# Fitting a nanobody to ferrous iron transport protein A

A proline in a loop of ferrous iron transport protein A, from a Desulfurococcaceae archaeon, offers a rigid, nonpolar ring for a binder to lean on. The nanobody followed here began with tyrosines resting against that ring. All structures and binding outcomes below were computed, and none came from an assay.

Target sequence: MFSVKYEETITTLDKVSEGKIATIISINAGRGLLSRLLNMGIVPGAKVKVLVNSGRGVMVISVHDTEISISRGIAQKLVVRVESPRLKSELP

Starting nanobody: QVQLQESGGGLVQAGGSLRLSCAVSGSISSINYMGWYRQAPGKQREFVASITSTGITYYRDSVKGRFTISRDNAKNTVYLQMNSLKPEDTAVYYCNAVPSRRSGPSRTYDYWGQGTQVTVSS

The two are predicted to dock like this:
Amino acid sequence: MFSVKYEETITTLDKVSEGKIATIISINAGRGLLSRLLNMGIVPGAKVKVLVNSGRGVMVISVHDTEISISRGIAQKLVVRVESPRLKSELP
Amino acid sequence: QVQLQESGGGLVQAGGSLRLSCAVSGSISSINYMGWYRQAPGKQREFVASITSTGITYYRDSVKGRFTISRDNAKNTVYLQMNSLKPEDTAVYYCNAVPSRRSGPSRTYDYWGQGTQVTVSS
């Protein structure tokens, strides 16, 4: 019998692997950049799916079914939470 | 089962006001974020406003100063006061709630209402 637990990782968006879903927790940006991000739907609480992250160059993310290209410098300013399943194997 | 019910939409002349409400019912953990999005025909859904459980607010630039988001944590209800409405505010407005943890059998990340139509005539 298996129980499934979930682990939370707090990191920046640039470190989130392709195919993962993350929640934006906070945005470390000044007023002008923050305003631009909010207008694009990049807000605390938003679900973000990482579509492309090769480790260099721009990242491509999906926010509410809209694909957005984002620089790595901006991605580093987005603090996110990633949940991953962690299996504990316990057999009676 | 978690459900979100929007109300308060309708037809209003430019310069008028509407107040949207959205109540969250059902078995849900604490709600970290509540917010409003909107979608006009043929357009992408866009962020309007959100509010955290501690009352920090965020607004799309085009509504800042005209719209006010607030929430009642005891009632799990979020409000959007919309003043100085413009024809470009015409859209279906959707309520969104993001609980502290994914919940339910399908590990749902967030919840959305059915939407309420707001139409602003010139």
């Amino acid at each position: 019998m298996f129980s499934v637990k979930y682990e939370e990782t707090i990191t920046t968006l640039d470190k989130v692997s392709e195919g993962k879903i993350a929640t934006i927790i906070s945005i470390n940006a000044g007023r002008g950049l923050l305003s631009r991000l909010l207008n694009m739907g990049i807000v605390p609480g938003a679900k973000v799916k990482v579509l492309v992250n090769s480790g260099r160059g721009v990242m491509v993310i999906s926010v509410h079914d809209t694909e957005i290209s984002i620089s790595r410098g901006i991605a580093q300013k987005l603090v996110v939470r990633v949940e991953s399943p962690r299996l504990k194997s316990e057999l009676p | 089962q978690v459900q979100l019910q929007e109300s308060g939409g309708g037809l209003v002349q430019a310069g008028g006001s509407l107040r949207l409400s959205c109540a969250v019912s059902g078995s849900i953990s604490s709600i970290n974020y509540m917010g409003w999005y909107r979608q006009a025909p043929g357009k992408q859904r866009e962020f309007v406003a959100s509010i955290t459980s501690t009352g920090i607010t965020y607004y799309r630039d085009s509504v800042k100063g005209r719209f006010t988001i607030s929430r009642d944590n005891a009632k799990n209800t979020v409000y959007l006061q919309m003043n100085s409405l413009k024809p470009e505010d015409t859209a279906v407005y959707y309520c969104n709630a993001v609980p502290s943890r994914r919940s339910g059998p399908s590990r749902t990340y967030d919840y959305w209402g059915q939407g309420t139509q707001v139409t602003v005539s010139s």

Numbering is sequential along each chain and follows no antibody scheme. Target residues are labelled as such; all others belong to the nanobody.

At the start, Y33 and Y58 met that proline, target P44. In the framework, F47 covered target L38 and V43, D61 hydrogen-bonded to target S35 and N39, and Y37 and W112 lay against target H64. CDR3 reached the target's strands through R102, R107 and Y109. Each design was built from the best so far, the incumbent, and compared with it.

## 1. Y58->S and R102->Y

The takeaway for Y58->S with R102->Y was that predicted binding deteriorated sharply. Y58 in CDR2 had covered target L38 and P44, while R102 in CDR3 had formed a salt bridge with target E83. The design gave up both a large nonpolar contact and a charge pair. It could not be placed reliably, and either loss may have mattered.

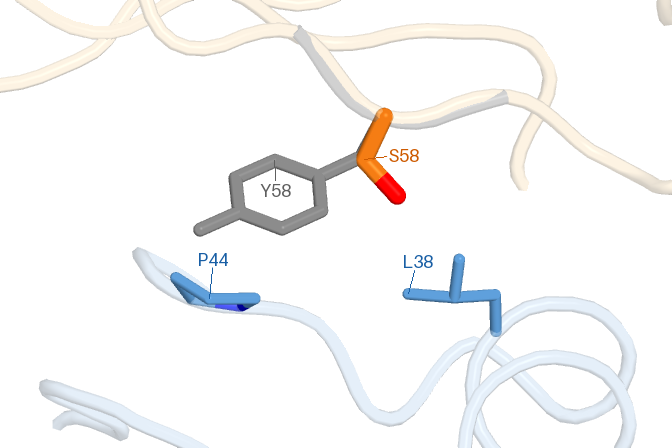
Y58->S laid onto the incumbent's pose, with the old side chain gray, the new one orange, and target L38 and P44 blue. In every panel, a dashed line is a polar contact in that particular model; the discussion ignores those that don't recur across predictions.

## 2. Y33->R and Y109->H

Y33->R with Y109->H was predicted to be strongly unfavorable for binding. Y33 in CDR1 had rested on target P44 and G45. Y109 had hydrogen-bonded to target T23 and the backbone of target G45, A46 and K47. No dependable pose emerged. Arginine may suit the uncharged patch poorly, and histidine lacks tyrosine's reach.

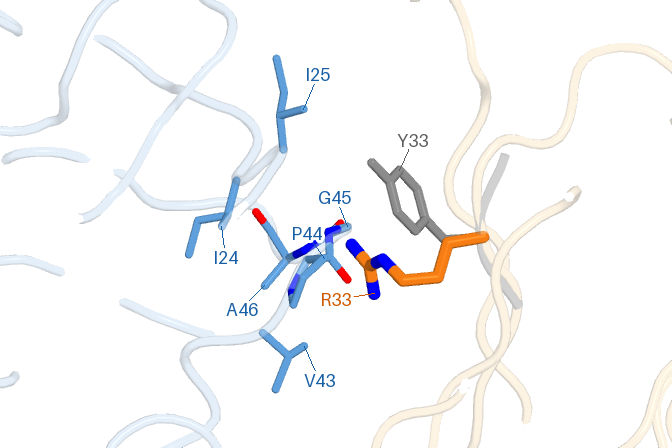
Y33->R laid onto the incumbent's pose near target I25, P44 and G45.

## 3. Y58->F and Y109->H

Relative to the incumbent, Y58->F with Y109->H was expected to be highly detrimental to binding. Phenylalanine kept the ring that had met target L38 and P44, losing only the hydroxyl. Suspicion therefore fell on the repeated histidine, but the complex was too uncertain to show which contacts survived.

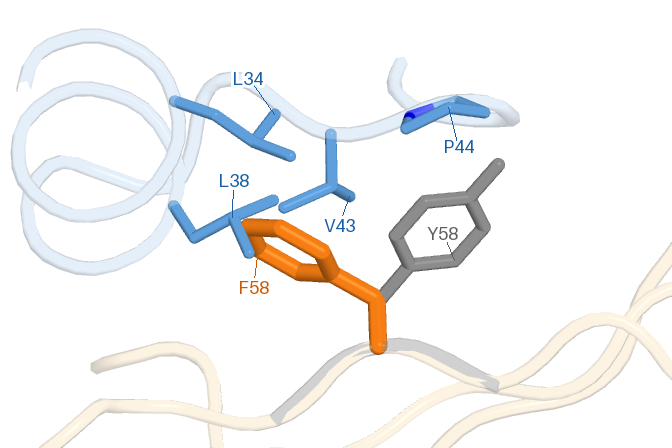
Y58->F overlaid on the incumbent's pose beside target L38, V43 and P44.

## 4. N32->Q and S100->G

The variant with N32->Q and S100->G showed a predicted affinity gain and became the incumbent. Both old residues had only grazed target R81, on a strand. Now Q32 in CDR1 hydrogen-bonded to it, as did the backbone of G100 in CDR3. Glutamine's extra length and glycine's flexibility plausibly brought acceptors within reach of the arginine, though neither substitution was tested alone. The gain came despite lost hydrogen bonds from Y37 to target H64 and from D61 to target N39.

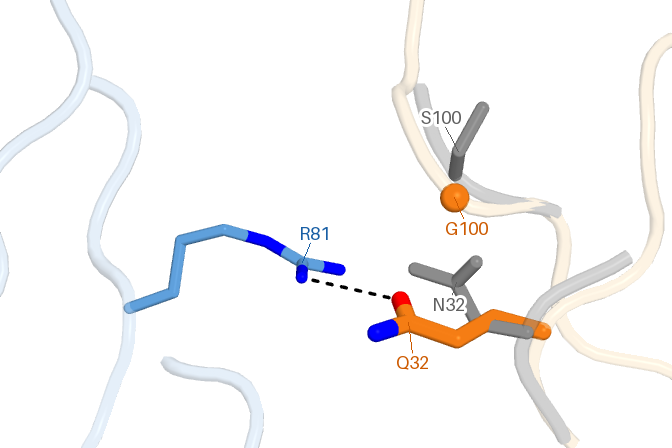
S100->G and N32->Q beside target R81.

## 5. S50->H and V98->I

The variant with S50->H and V98->I was predicted to bind far less avidly than the incumbent. S50 in CDR2 had lightly brushed target V43 and P44, and V98 in CDR3 had just reached target G45. Larger side chains may have crowded this stretch, although no trustworthy pose was available to confirm that.

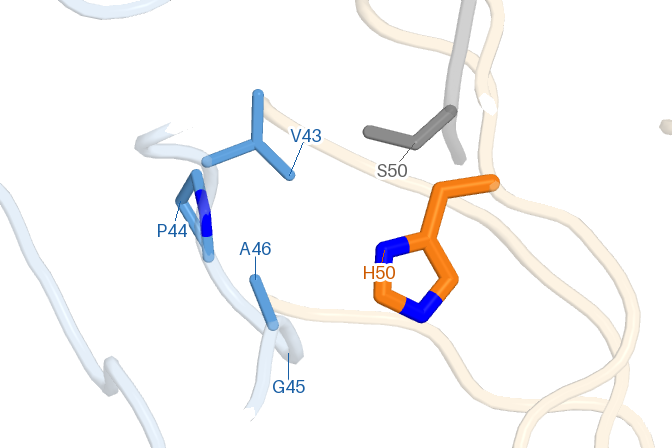
S50->H near target V43, P44, G45 and A46.

## 6. Y59->W and Y109->H

For Y59->W with Y109->H, the takeaway was a steep decline in predicted binding. W59 in CDR2 skimmed target L38, as the tyrosine had. Y109 had lain against target K47, whereas H109 found no consistent partner. Y37 and D61 regained their lost hydrogen bonds, but binder K64 came near the likewise positive target R31. The missing ring contact and this repulsion could both have contributed.

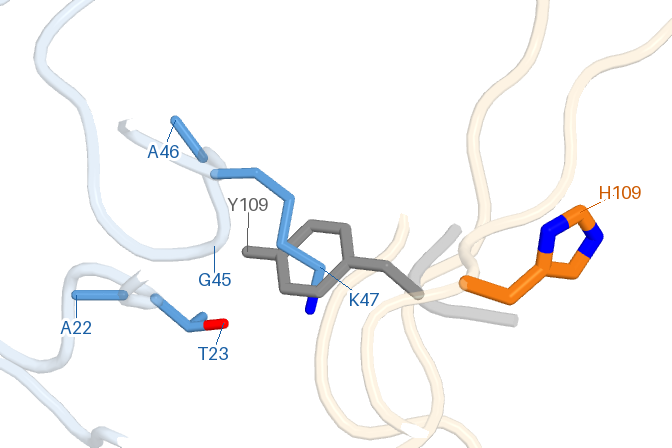
Y109->H near target T23, G45, A46 and K47.

## 7. G100->Q and R102->I

G100->Q with R102->I was computed to be very unfavorable for binding. G100 had bonded to target R81 through its backbone, and R102 had paired with target E83. Isoleucine cannot form that salt bridge, and glutamine allows less backbone freedom than glycine. With the binding mode unresolved, neither explanation could be checked.

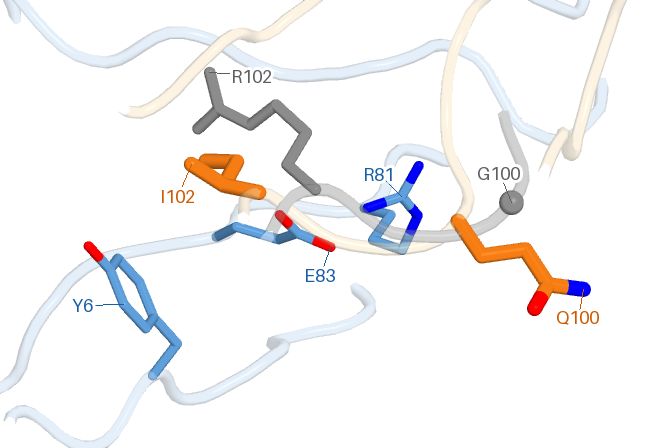
R102->I and G100->Q with target Y6, R81 and E83.

## 8. V98->L and G100->T

Against the incumbent, V98->L with G100->T was predicted to be severely detrimental. Leucine added bulk where valine had grazed target G45. Threonine's branched side chain may have disfavored the backbone shape that G100 used to reach target R81. Both ideas remained guesses, since the nanobody found no convincing placement.

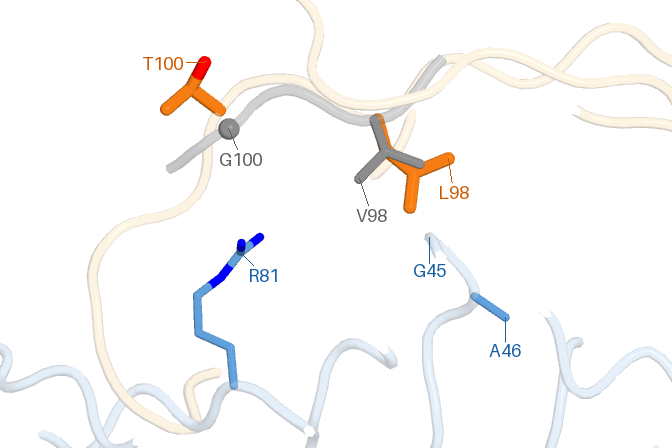
V98->L and G100->T laid onto the incumbent's pose near target G45, A46 and R81.

## 9. Y33->N and R102->K

Combining Y33->N and R102->K gave a large predicted affinity loss. Asparagine removed the broad ring that had covered target P44 and G45. Lysine kept the charge that had attracted target E83, but lacked arginine's flat, branched tip. The new contacts could not be established, though losing nonpolar cover over the proline was a plausible cost.

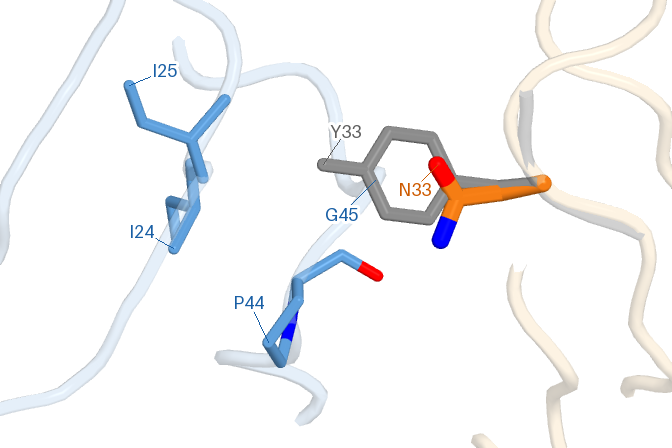
Y33->N overlaid on the incumbent's pose beside target I24, I25, P44 and G45.

## 10. V98->L and R107->E

The variant with V98->L and R107->E was expected to bind much less avidly than the incumbent. R107 had rested against target Y6 and hydrogen-bonded to it. Glutamate is shorter and cannot offer an aromatic ring the same positive charge. Leucine again enlarged the residue next to target G45. No reliable pose distinguished these possible causes.

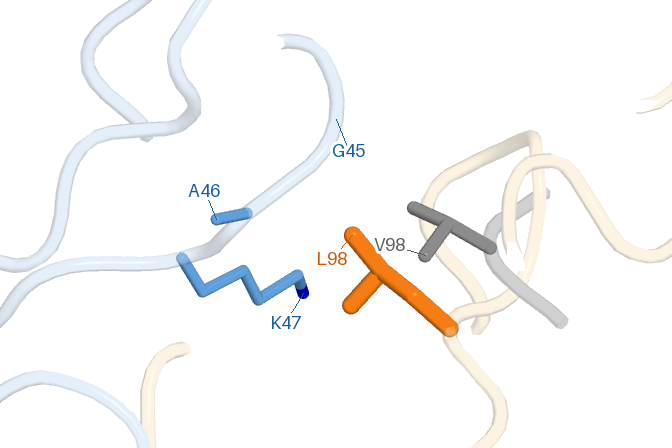
V98->L beside target G45, A46 and K47.

## 11. S50->T and Y58->F

The takeaway for S50->T with Y58->F was that modelled binding deteriorated greatly. Threonine added a methyl group near target V43 and P44, while phenylalanine removed the hydroxyl from a ring touching target L38, V43 and P44. The resulting pose was uncertain, and the old contacts did not explain so large an effect.

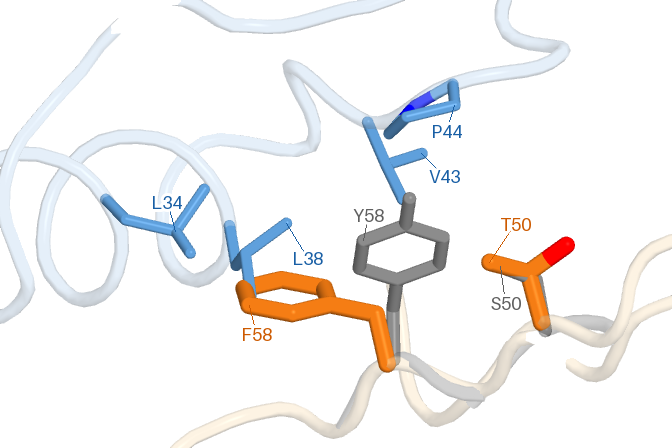
Y58->F and S50->T laid onto the incumbent's pose near target L34, L38, V43 and P44.

## 12. R102->K and Y109->W

R102->K with Y109->W was predicted to be highly unfavorable for binding. K102 only grazed target E83, so conserving the charge did not conserve the salt bridge. W109 still lay against target K47. Elsewhere, Y58 left target V43, while hydrogen bonds appeared from Y33 to the backbone of target I25, Y37 to target H64, and D61 to target N39. These apparently could not offset the lost contacts or a poorer fit of the bulkier ring.

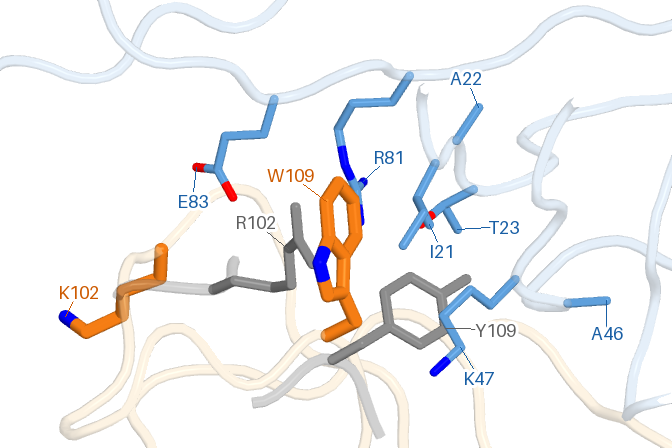
Y109->W and R102->K with target I21, T23, K47, R81 and E83.

## 13. Y33->I and G100->Q

Y33->I with G100->Q was predicted to be roughly neutral relative to the incumbent, and was not carried forward. I33 kept the contacts with target P44 and G45 and added target I25, suggesting that a nonpolar side chain could serve without a ring. Q100 retained the backbone hydrogen bond to target R81, so that bond did not require glycine. Q32 also reached target I25, Y58 shifted from target L38 and V43 toward target S26 and I27, and Y37 left target H64. Gains and losses may have cancelled.

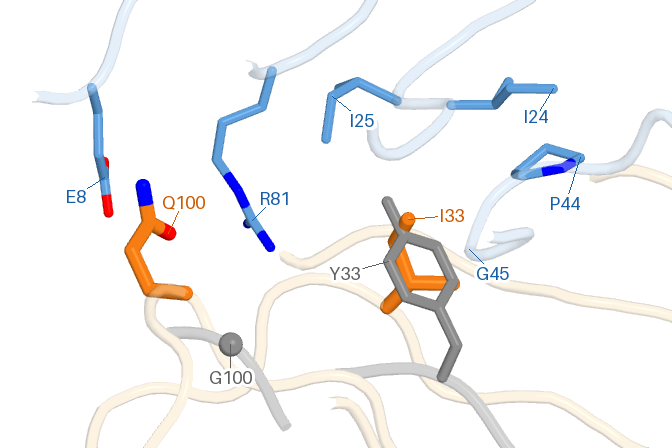
Y33->I and G100->Q near target I25, P44, G45 and R81.

## 14. Y58->F and R101->H

The variant with Y58->F and R101->H showed a large predicted affinity loss. R101 in CDR3 had only skirted target E8 and E83, but its charge may have complemented them better than a mostly neutral histidine could. No credible pose emerged. Y58->F had now fared badly with three different partners, hinting that its hydroxyl mattered, although the incumbent's contacts with target L38, V43 and P44 did not show why.

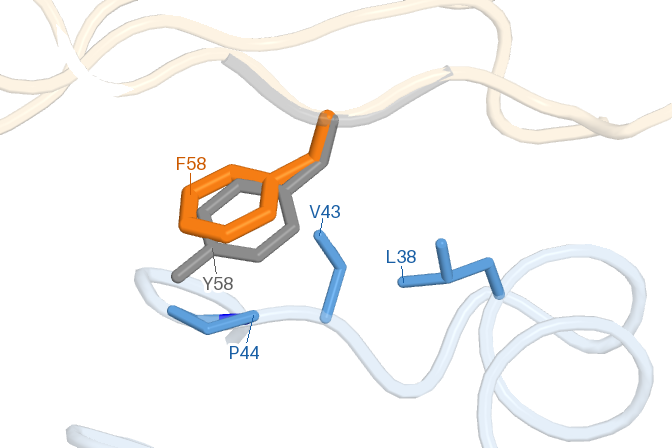
Y58->F superimposed on the incumbent's pose by target L38, V43 and P44.

## 15. Y33->F and R102->Y

The variant with Y33->F and R102->Y was predicted to bind more avidly than the incumbent, and replaced it. F33 kept target P44 and G45 covered and extended to target I25. Y102 gave up the salt bridge but nestled against target E8, R81 and E83. It hydrogen-bonded to target T23 and the backbone of target R81, while its own backbone bonded to target E8.

Tyrosine plausibly suited this spot because its ring could lie along long charged side chains while its hydroxyl found polar partners. The P99 backbone also bonded to target R81 and D61 regained its bond to target N39, though Y58 left target V43. Neither substitution could take sole credit, but the result made Y58->S the likelier liability in design 1.

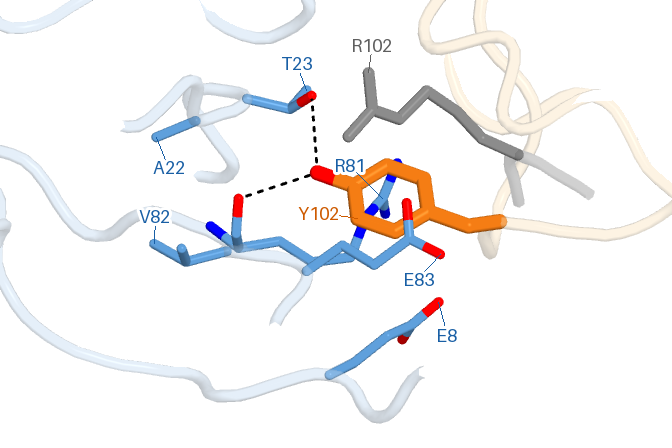
R102->Y among target E8, T23, R81 and E83.

## 16. Y102->V and R107->N

For Y102->V with R107->N, the takeaway was that predicted binding deteriorated. V102 touched target Y6 and E83 but made none of the tyrosine's hydrogen bonds. N107 lost arginine's hold on target Y6. P105 settled against that ring, while Y109 left target I21 and K47, suggesting that the shorter side chains let CDR3 shift.

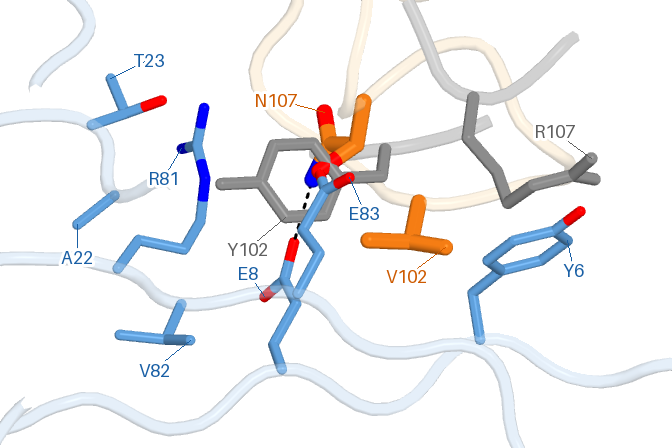
Y102->V and R107->N with target Y6, E8, T23, R81 and E83.

## 17. R107->S and D110->E

Relative to the incumbent, R107->S with D110->E was expected to be strongly detrimental to binding. Serine was probably too short to replace arginine against target Y6. Glutamate kept the charge of D110, a CDR3 residue at the fringe of target K47 and H64, but added length. The pose was too doubtful to reveal what either did.

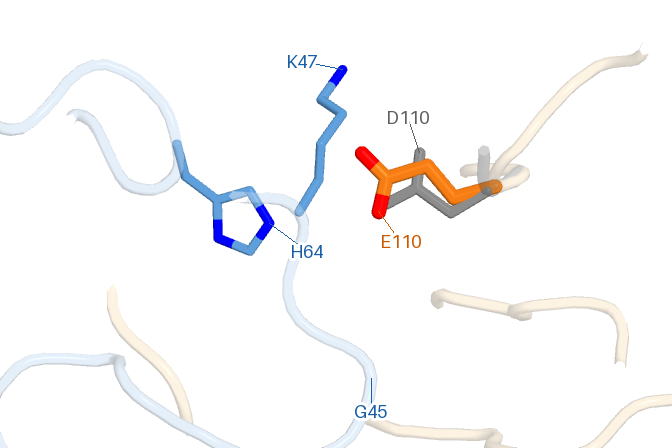
D110->E laid onto the incumbent's pose near target G45, K47 and H64.

## 18. Y59->P and D110->N

Y59->P with D110->N was computed to be very unfavorable for binding. Y59 had only brushed target L38, but proline restricts the backbone and could have distorted the neighboring Y58. Asparagine removed a negative charge near target K47. Without a dependable pose, both explanations stayed tentative.

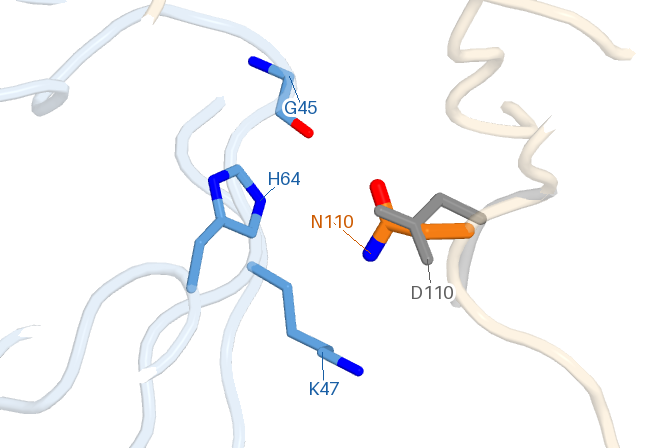
D110->N overlaid on the incumbent's pose beside target G45, K47 and H64.

## The final design and what this target wants

Design 15 was the best overall, carrying N32->Q, Y33->F, S100->G and R102->Y. It was predicted to bind far better than the start, with moderate confidence in its modelled interface.

Final sequence: QVQLQESGGGLVQAGGSLRLSCAVSGSISSIQFMGWYRQAPGKQREFVASITSTGITYYRDSVKGRFTISRDNAKNTVYLQMNSLKPEDTAVYYCNAVPGRYSGPSRTYDYWGQGTQVTVSS

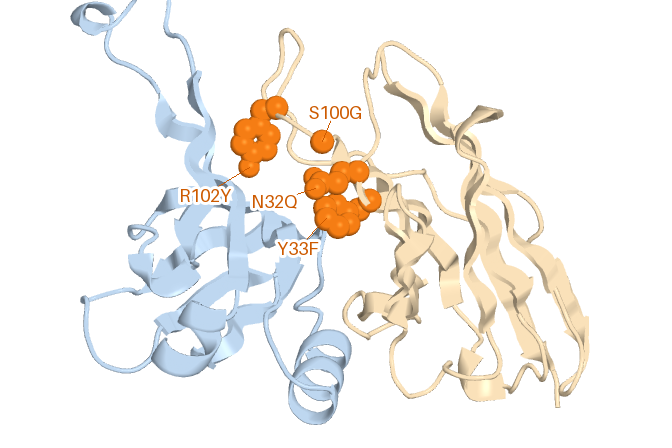
The final complex, with the target pale blue, the binder pale orange, and side chains that differ from the start as orange spheres.

The predictions favor nonpolar cover around target P44. Phenylalanine at binder position 33 suited target I25, P44 and G45, and isoleucine appeared tolerable. F47 and Y58 covered target L38 and the adjoining loop. The framework also supplied D61 at target S35 and N39, Q44 at target T66, and Y37 and W112 at target H64, though these were never varied.

On the target's strands, the predictions favor hydrogen-bond acceptors around target R81, supplied by Q32 and the backbones of P99 and G100. They also favor a ring with a hydroxyl at 102, arginine at 107 against target Y6, and tyrosine at 109 against target I21 and K47. A salt bridge to target E83 was dispensable when other contacts replaced it.

The predictions argue against enlarging S50 or V98, placing charged or small polar residues at 33, using lysine or aliphatic residues at 102, and replacing Y58, R107 or Y109. Designs altering Y59, R101 or D110 also fared poorly, so a light contact did not mark a safe place to substitute. Because every substitution came paired with another, these preferences remain inferences about individual positions.